The target is an N-acetyltransferase from Streptosporangiales, possibly just one domain of it: MRASDASQVLAIYQAGLDTGQASFETIAPSWEAFTAARLPHLRYVAADTGTGQVAGWVAASQVSARPVYAGVVEHSIYVHPGCQAHGIGRALLSAFIAAGEDAGVWTIQSGVFPENAASLALHQALGFRVVGTRERLGRHHGVWRDVLLIERRSDVTGA

The starting design is a 91-residue minibinder: MENQKYKVPVDEINLEKVREEVRKRLDSLIKDLDERVREEYRKALEEFLESDKDDEQVRAVEEDGSKVTLFLNRAIEDGYLHFGLALWRKR

A model of the two together, with the target as the first chain:
């Protein structure tokens, strides 16, 4: 992921937020805020090599500054609304998992709305498990929403 | 969702030409929007092009009860000055 991808990354982010199923946020952050919160070596796009069109992105942030949790990240993955039937999410998440293991990541965590069945199915297909339900964690468009805490433990890093 | 791109080698920059090329790409991107919204986005682009420090701008406008959002960015990468423009309409 490069700075020249910013407009497409943020537009895809906004499209995901506009579904009401991706996050408590309603407005995509600035590029400055986006990059400040995410690890430079764990930010990827899937792009068409002929057109340069971004089909999706994945990025991770450190869960804790404590050294004992150095291999634990939280991630977000977003797919272009016109590309969702083409396996982009699976390819991107698979590549991200592999890159994370090469970088010393042993655990990937995320929060997913229970209503986001597509995201949950994608993550479970790649070895994520539901750790628990965080009940009515926040309000989103005037409605209290549950959040599933999902997590993947690597079989190779820190094994 | 629609996008436009423009890039120029940093050693070939002509500021007037760069601005004209970016304006053409905006006009192509927003061609199907109402005139009021197109004018709003042209103003947003001019503010962005006049800024000497901002690498992005985001402008949301309502059109016919729908939210339309323009995303603008610029970056210097691999010896090129890049401009990215993306347009998203909430359904």
């Amino acid at each position: 992921m490069r700075a020249s991808d910013a407009s497409q990354v943020l537009a895809i982010y906004q499209a995901g937020l506009d579904t009401g199923q991706a996050s408590f946020e309603t407005i995509a952050p600035s590029w400055e805020a986006f990059t400040a919160a995410r690890l430079p070596h764990l930010r990827y796009v899937a792009a068409d090599t002929g057109t340069g069109q971004v089909a999706g992105w994945v990025a991770a942030s450190q869960v804790s500054a404590r050294p004992v949790y150095a291999g634990v990240v939280e991630h977000s993955i977003y797919v272009h609304p016109g590309c969702q039937a083409h396996g982009i999410g699976r390819a991107l998440l698979s590549a991200f998992i592999a890159a994370g293991e090469d970088a010393g990541v042993w655990t990937i965590q995320s929060g997913v709305f229970p209503e986001n069945a597509a995201s949950l199915a994608l993550h479970q297909a790649l070895g994520f498990r539901v750790v628990g339900t965080r009940e009515r964690l926040g309000r989103h468009h005037g409605v209290w929403r549950d959040v599933l805490l999902i997590e993947r433990r690597s079989d190779v890093t820190g094994a | 969702m629609e996008n436009q791109k423009y890039k120029v080698p940093v050693d070939e920059i002509n500021l007037e030409k760069v601005r004209e090329e970016v304006r053409k790409r905006l006009d192509s991107l927003i061609k199907d929007l109402d005139e009021r919204v197109r004018e709003e986005y042209r103003k947003a682009l001019e503010e962005f092009l006049e800024s000497d420090k901002d690498d992005e701008q985001v402008r949301a406008v309502e059109e016919d009860g729908s939210k339309v959002t323009l995303f603008l960015n610029r970056a210097i990468e691999d010896g090129y000055l890049h401009f990215g423009l993306a347009l998203w309409r909430k359904r």

The site centers on a helix near the target's N-terminus, running from A3 to D18, with R2 just before it. Around it lie the target's I27 to E32 stretch and the loops holding T51 to Q53 and H80 and P81. The binder faces this surface mostly with side chains from its β-strands. All structures and binding outcomes here are computational estimates, and none has been measured.

What does K90H do in the loop at the binder's C-terminus?

Prediction: This design comes out far ahead of the start. K90 only rests against the target's D18, whereas H90 hydrogen bonds to it and also packs against the target's Q14. A compact ring may hold a hydrogen-bond donor in place better than a flexible lysine does. Contacts shift elsewhere too: the binder's D55 takes over from E56 at the target's W31, and its Q57 gains a bond to the target's A28 backbone. K90H is carried forward.

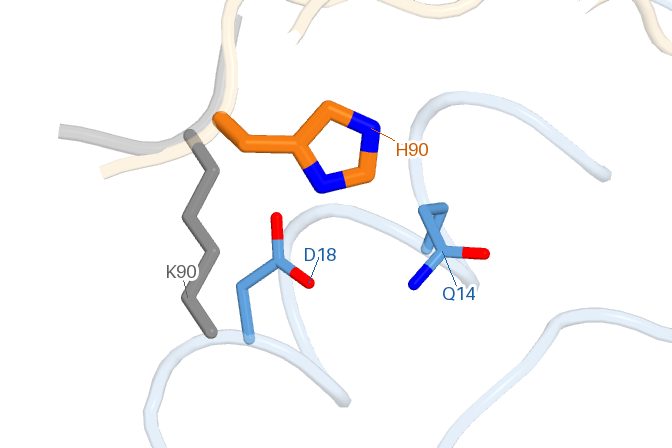
K90H beside the target's Q14 and D18, with the old side chain in gray, the new one in orange and target residues in blue. Dashes in these pictures mark polar contacts in a single prediction; the description keeps to bonds found in a majority of the models.

How does E77R fare on the binder's third strand?

Prediction: The calculation strongly disfavors it relative to the best design so far, and finds no reliable binding pose. E77 lies against the target's R2, A3 and S4, hydrogen bonding to the backbone of A3 and S4 and to the S4 side chain. The start of a helix exposes backbone NH groups that suit a carboxylate. Arginine probably fails to cap them, and it brings positive charge close to R2.

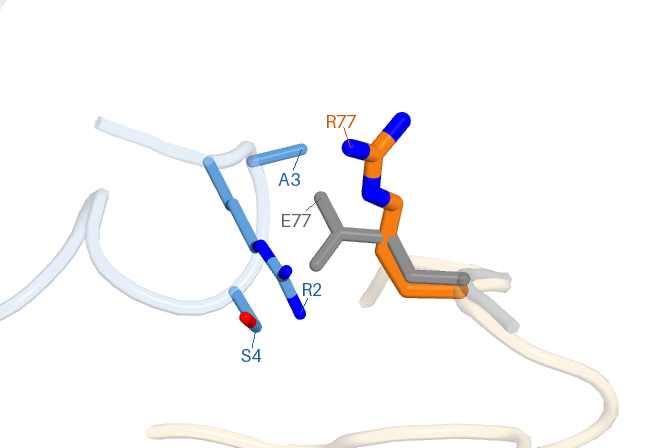
E77R with the target's R2, A3 and S4.

What about N73Q, on the same strand?

Prediction: Predicted affinity is much lower, and the model cannot place the binder with confidence. N73 packs against the target's A6 and S7, and bonds to the A3 and S7 backbone and the S7 side chain. Glutamine keeps the amide but adds a carbon, which likely pushes it past these partners.

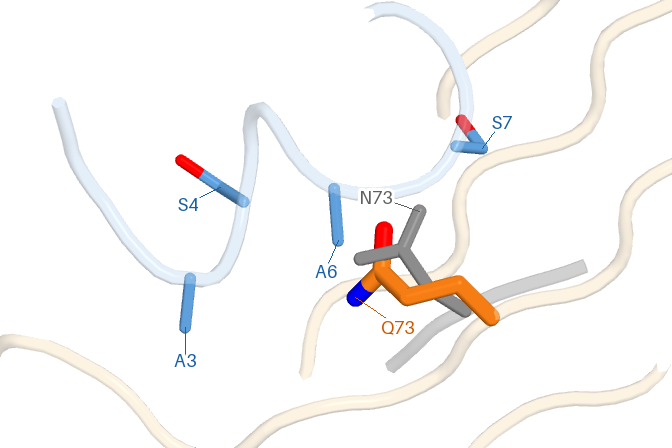
N73Q with the target's A3, S4, A6 and S7.

What happens with Q57L+W88Y, on the second and fourth strands?

Prediction: The pair falls far behind in the prediction, with no dependable pose. In the best design so far, Q57 hydrogen bonds to the backbone of the target's A28 and P29. W88 covers the target's Q14, A15 and P81 and bonds to D18. Leucine has no polar group to offer, and tyrosine changes both the ring's size and the donor's position. This design cannot separate the two effects.

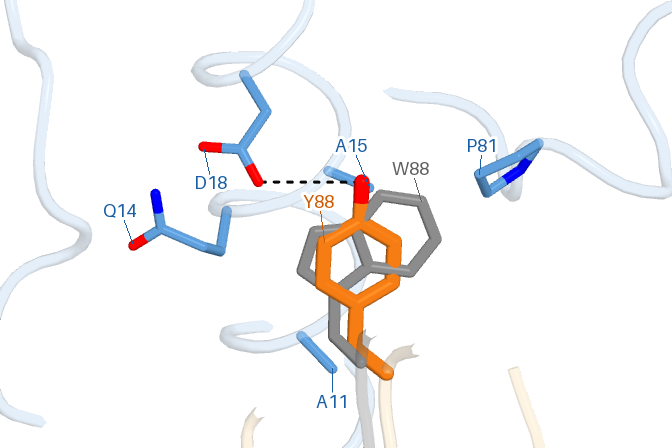
W88Y with the target's A11, Q14, A15, D18 and P81.

How does D78I do in the loop after the third strand?

Prediction: It is heavily disfavored by the calculation, and no convincing complex emerges. The binder's D78 forms a salt bridge with the target's R2. Isoleucine cannot pair with that charge, and its branched side chain may also suit the loop less well.

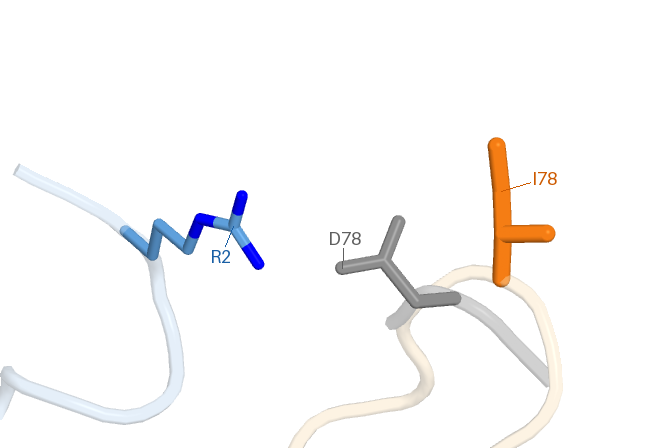
D78I in an overlay of the two designs, with the target's R2.

And N73A+E77D together?

Prediction: Predicted affinity drops sharply, and the binder's position is again uncertain. Alanine removes the amide that N73 presents to the target's A3 and S7. Aspartate keeps the charge of E77 but may be too short to reach the target's A3 and S4 backbone. Either swap, or both, could be responsible.

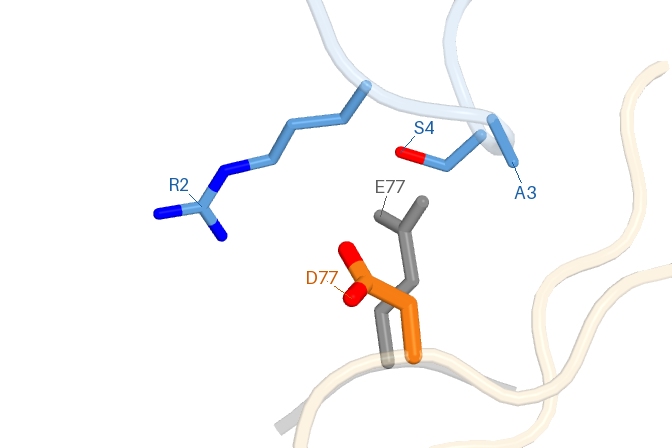
E77D in an overlay of the two designs, with the target's R2, A3 and S4.

What does N73D change?

Prediction: This design comes out behind the best design so far. D73 still packs against the target's A6 and S7 and keeps its bonds to S7, but the bond to the A3 backbone disappears. Aspartate has nearly the shape of asparagine without the NH2 donor, which plausibly explains the loss. Elsewhere, the binder's A75 gains contact with the target's S4, while Q57 loses its bond to the target's A28 and E77 stops packing against A3.

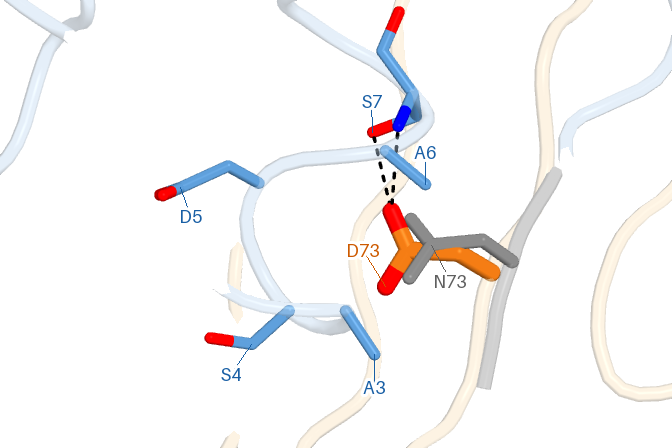
N73D with the target's A3, S4, D5, A6 and S7.

How does Q57L behave by itself?

Prediction: It is strongly disfavored. The binder adopts a different pose, with L57 against the target's R90 and A91, away from the A28 and P29 backbone that Q57 bonds to. Those polar contacts may help set the binder's orientation. Since Q57L alone is this costly, the earlier pair tells us little about W88Y.

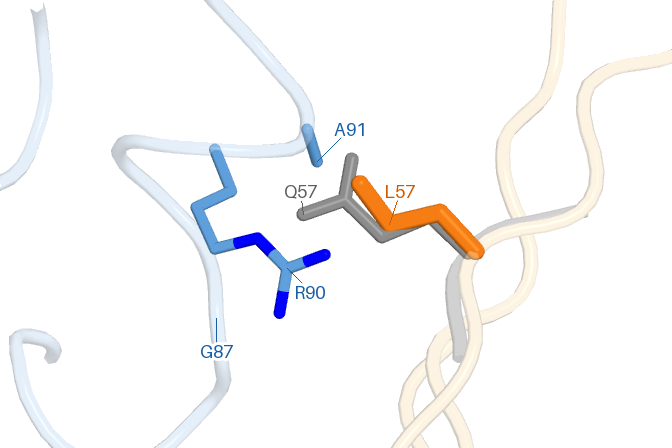
Q57L in an overlay of the two designs, with the target's G87, R90 and A91.

What about an aromatic ring, with E77F?

Prediction: The design lands far behind in the prediction and has no trustworthy pose. A phenylalanine side chain cannot make the hydrogen bonds that E77 forms with the target's A3 and S4. Together with the arginine result, this suggests that the start of the helix needs a well-placed acceptor, which bulk cannot replace.

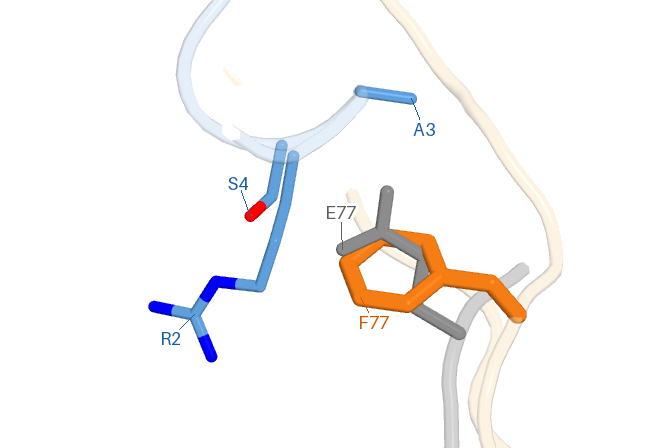
E77F with the target's R2, A3 and S4.

What comes of D55N+A86V, on the second and fourth strands?

Prediction: Predicted affinity is much higher. A86 touches only the target's S7, while V86 reaches S7, Q8 and A11, so its two extra methyl groups appear to fill space along the helix. N55 stays against the target's W31 but gives up the backbone bond that D55 makes there.

Hydrogen bonds rearrange elsewhere: the binder's K5 gains one to the target's T51, and its N73 gains one to the target's S4 backbone while losing one to the S7 backbone. The binder's Q57 also lets go of the target's A28. The added packing is a tempting explanation, but neither swap is tested alone. Both are carried forward.

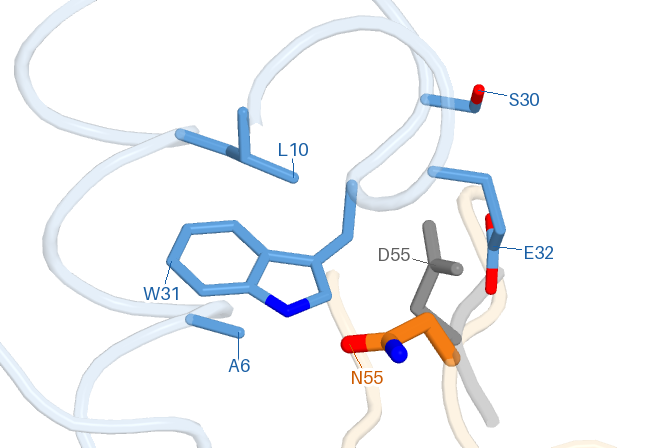
D55N with the target's A6, L10, S30, W31 and E32.

What is the effect of E56V+K67R, on the second and third strands?

Prediction: The calculation favors this design over the best design so far. Neither position touches the target consistently, before or after, so the contacts do not explain the gain. Valine generally suits β-strands and might steady the binder's sheet, though that is a guess. Both swaps are kept.

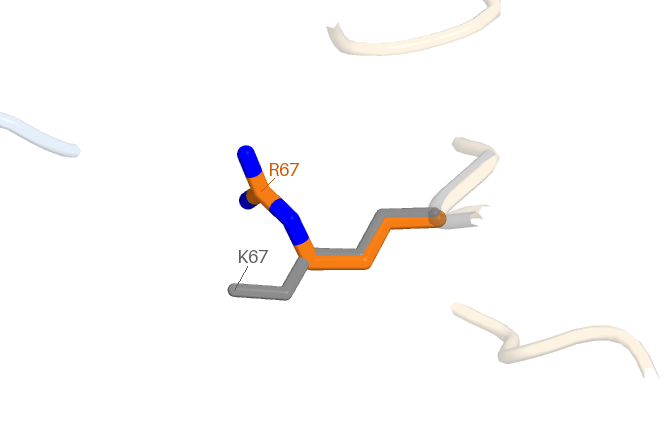
K67R on the binder, with no target residue close enough to be drawn.

How does L72I fare on the third strand?

Prediction: Predicted affinity is essentially unchanged. Either residue only grazes the target's S7, so rearranging this hydrophobic side chain probably matters little, although the neighboring N73 loses its packing against S7. The binder keeps L72.

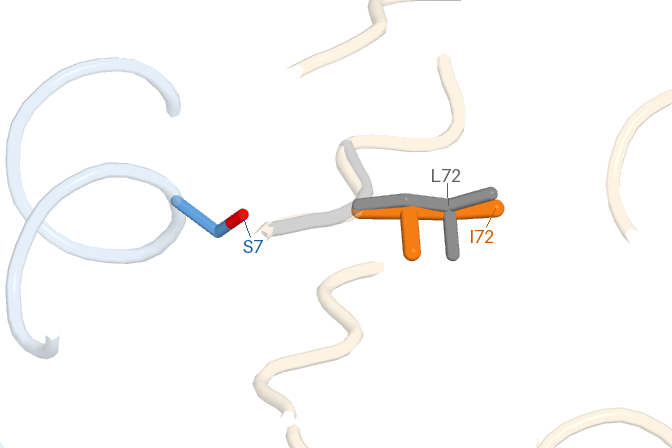
L72I with the target's S7.

What about R91Q, at the binder's C-terminus?

Prediction: The two designs come out about level. Arginine and glutamine alike make only glancing contact with the target's D18, so the positive charge seems to add little here. R91 stays.

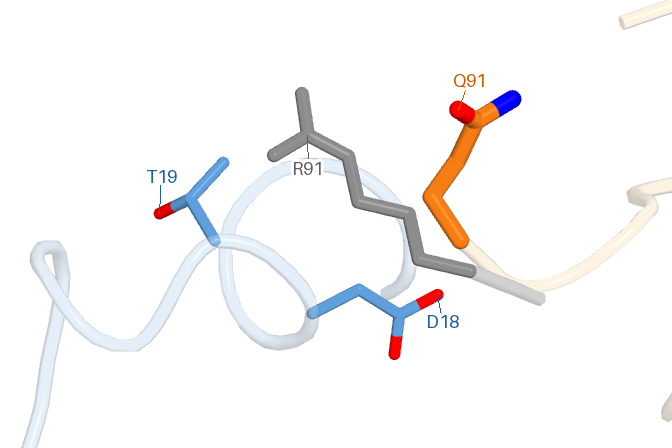
R91Q with the target's D18 and T19.

What does N55F+R59T do on the second strand?

Prediction: This pair is strongly disfavored by the calculation. The binder shifts to another pose, where F55 meets the target's R90 instead of the W31 that N55 rests on. R59 brushes the target's Q14, I27 and A28, while T59 has no lasting contact. The ring may be too bulky for the spot beside W31, but its effect cannot be separated from losing the arginine.

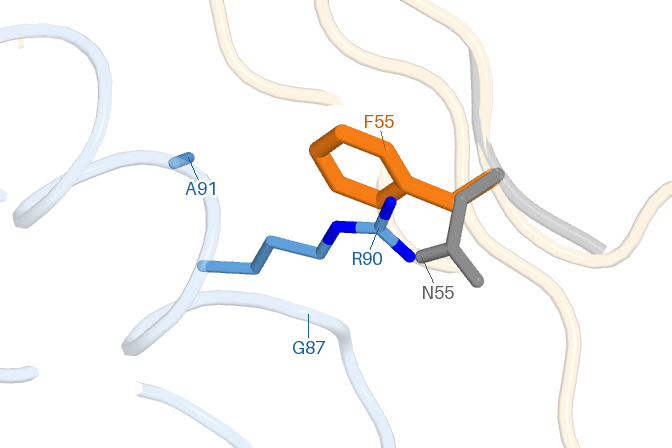
N55F in an overlay of the two designs, with the target's G87, R90 and A91.

How does N55V+W88F turn out?

Prediction: Predicted affinity is far lower. V55 keeps contact with the target's W31 and adds A6. F88 packs against the target's Q14, A15 and D18, but lacks tryptophan's hydrogen bond to D18 and its contact with P81. The binder's Q57 and R59 pick up contacts with the target's A28 and I27, respectively, without making up the difference. Losing the indole is a plausible cause, though the valine may contribute.

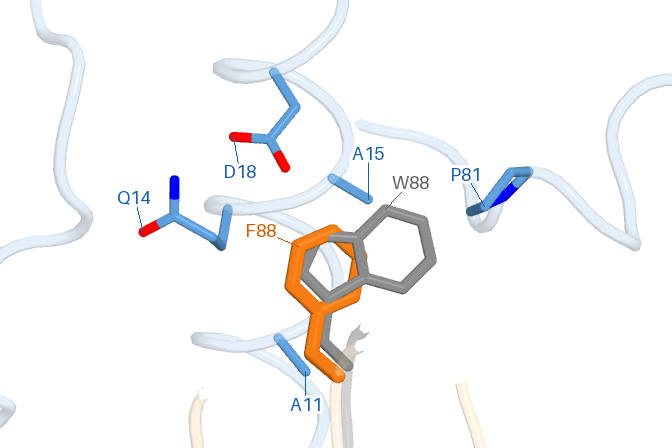
W88F with the target's A11, Q14, A15, D18 and P81.

The best design overall carries D55N+E56V+K67R+A86V+K90H. It comes out far ahead of the start in the prediction, with a confidently modelled interface: MENQKYKVPVDEINLEKVREEVRKRLDSLIKDLDERVREEYRKALEEFLESDKDNVQVRAVEEDGSRVTLFLNRAIEDGYLHFGLVLWRHR

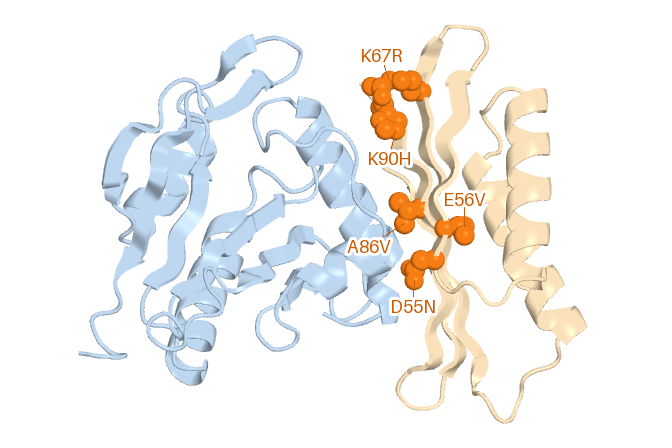
The final complex, with the target in pale blue, the binder in pale orange and the side chains that differ from the start as orange spheres.

For this target, the predictions favor a binder that matches the polar groups at both ends of the N-terminal helix. At its start, they favor glutamate at binder position 77 to cap A3 and S4, aspartate at 78 to pair with R2, and asparagine at 73 for its short reach and donor group. At the far end, H90 and W88 both hydrogen bond to the target's D18, although the case for tryptophan rests on paired swaps.

Between the ends, the binder's F71 and V86 supply hydrophobic packing around the target's S7 and A11, and its M1 covers I12, H80 and P81; F71 and M1 are never varied. To one side, the favored design has Q57 bonding to the target's P29 backbone and N55 against its W31. The predictions argue against hydrophobic replacements at binder positions 57, 77 and 78, a positive charge at 77, and a longer or acidic side chain at 73.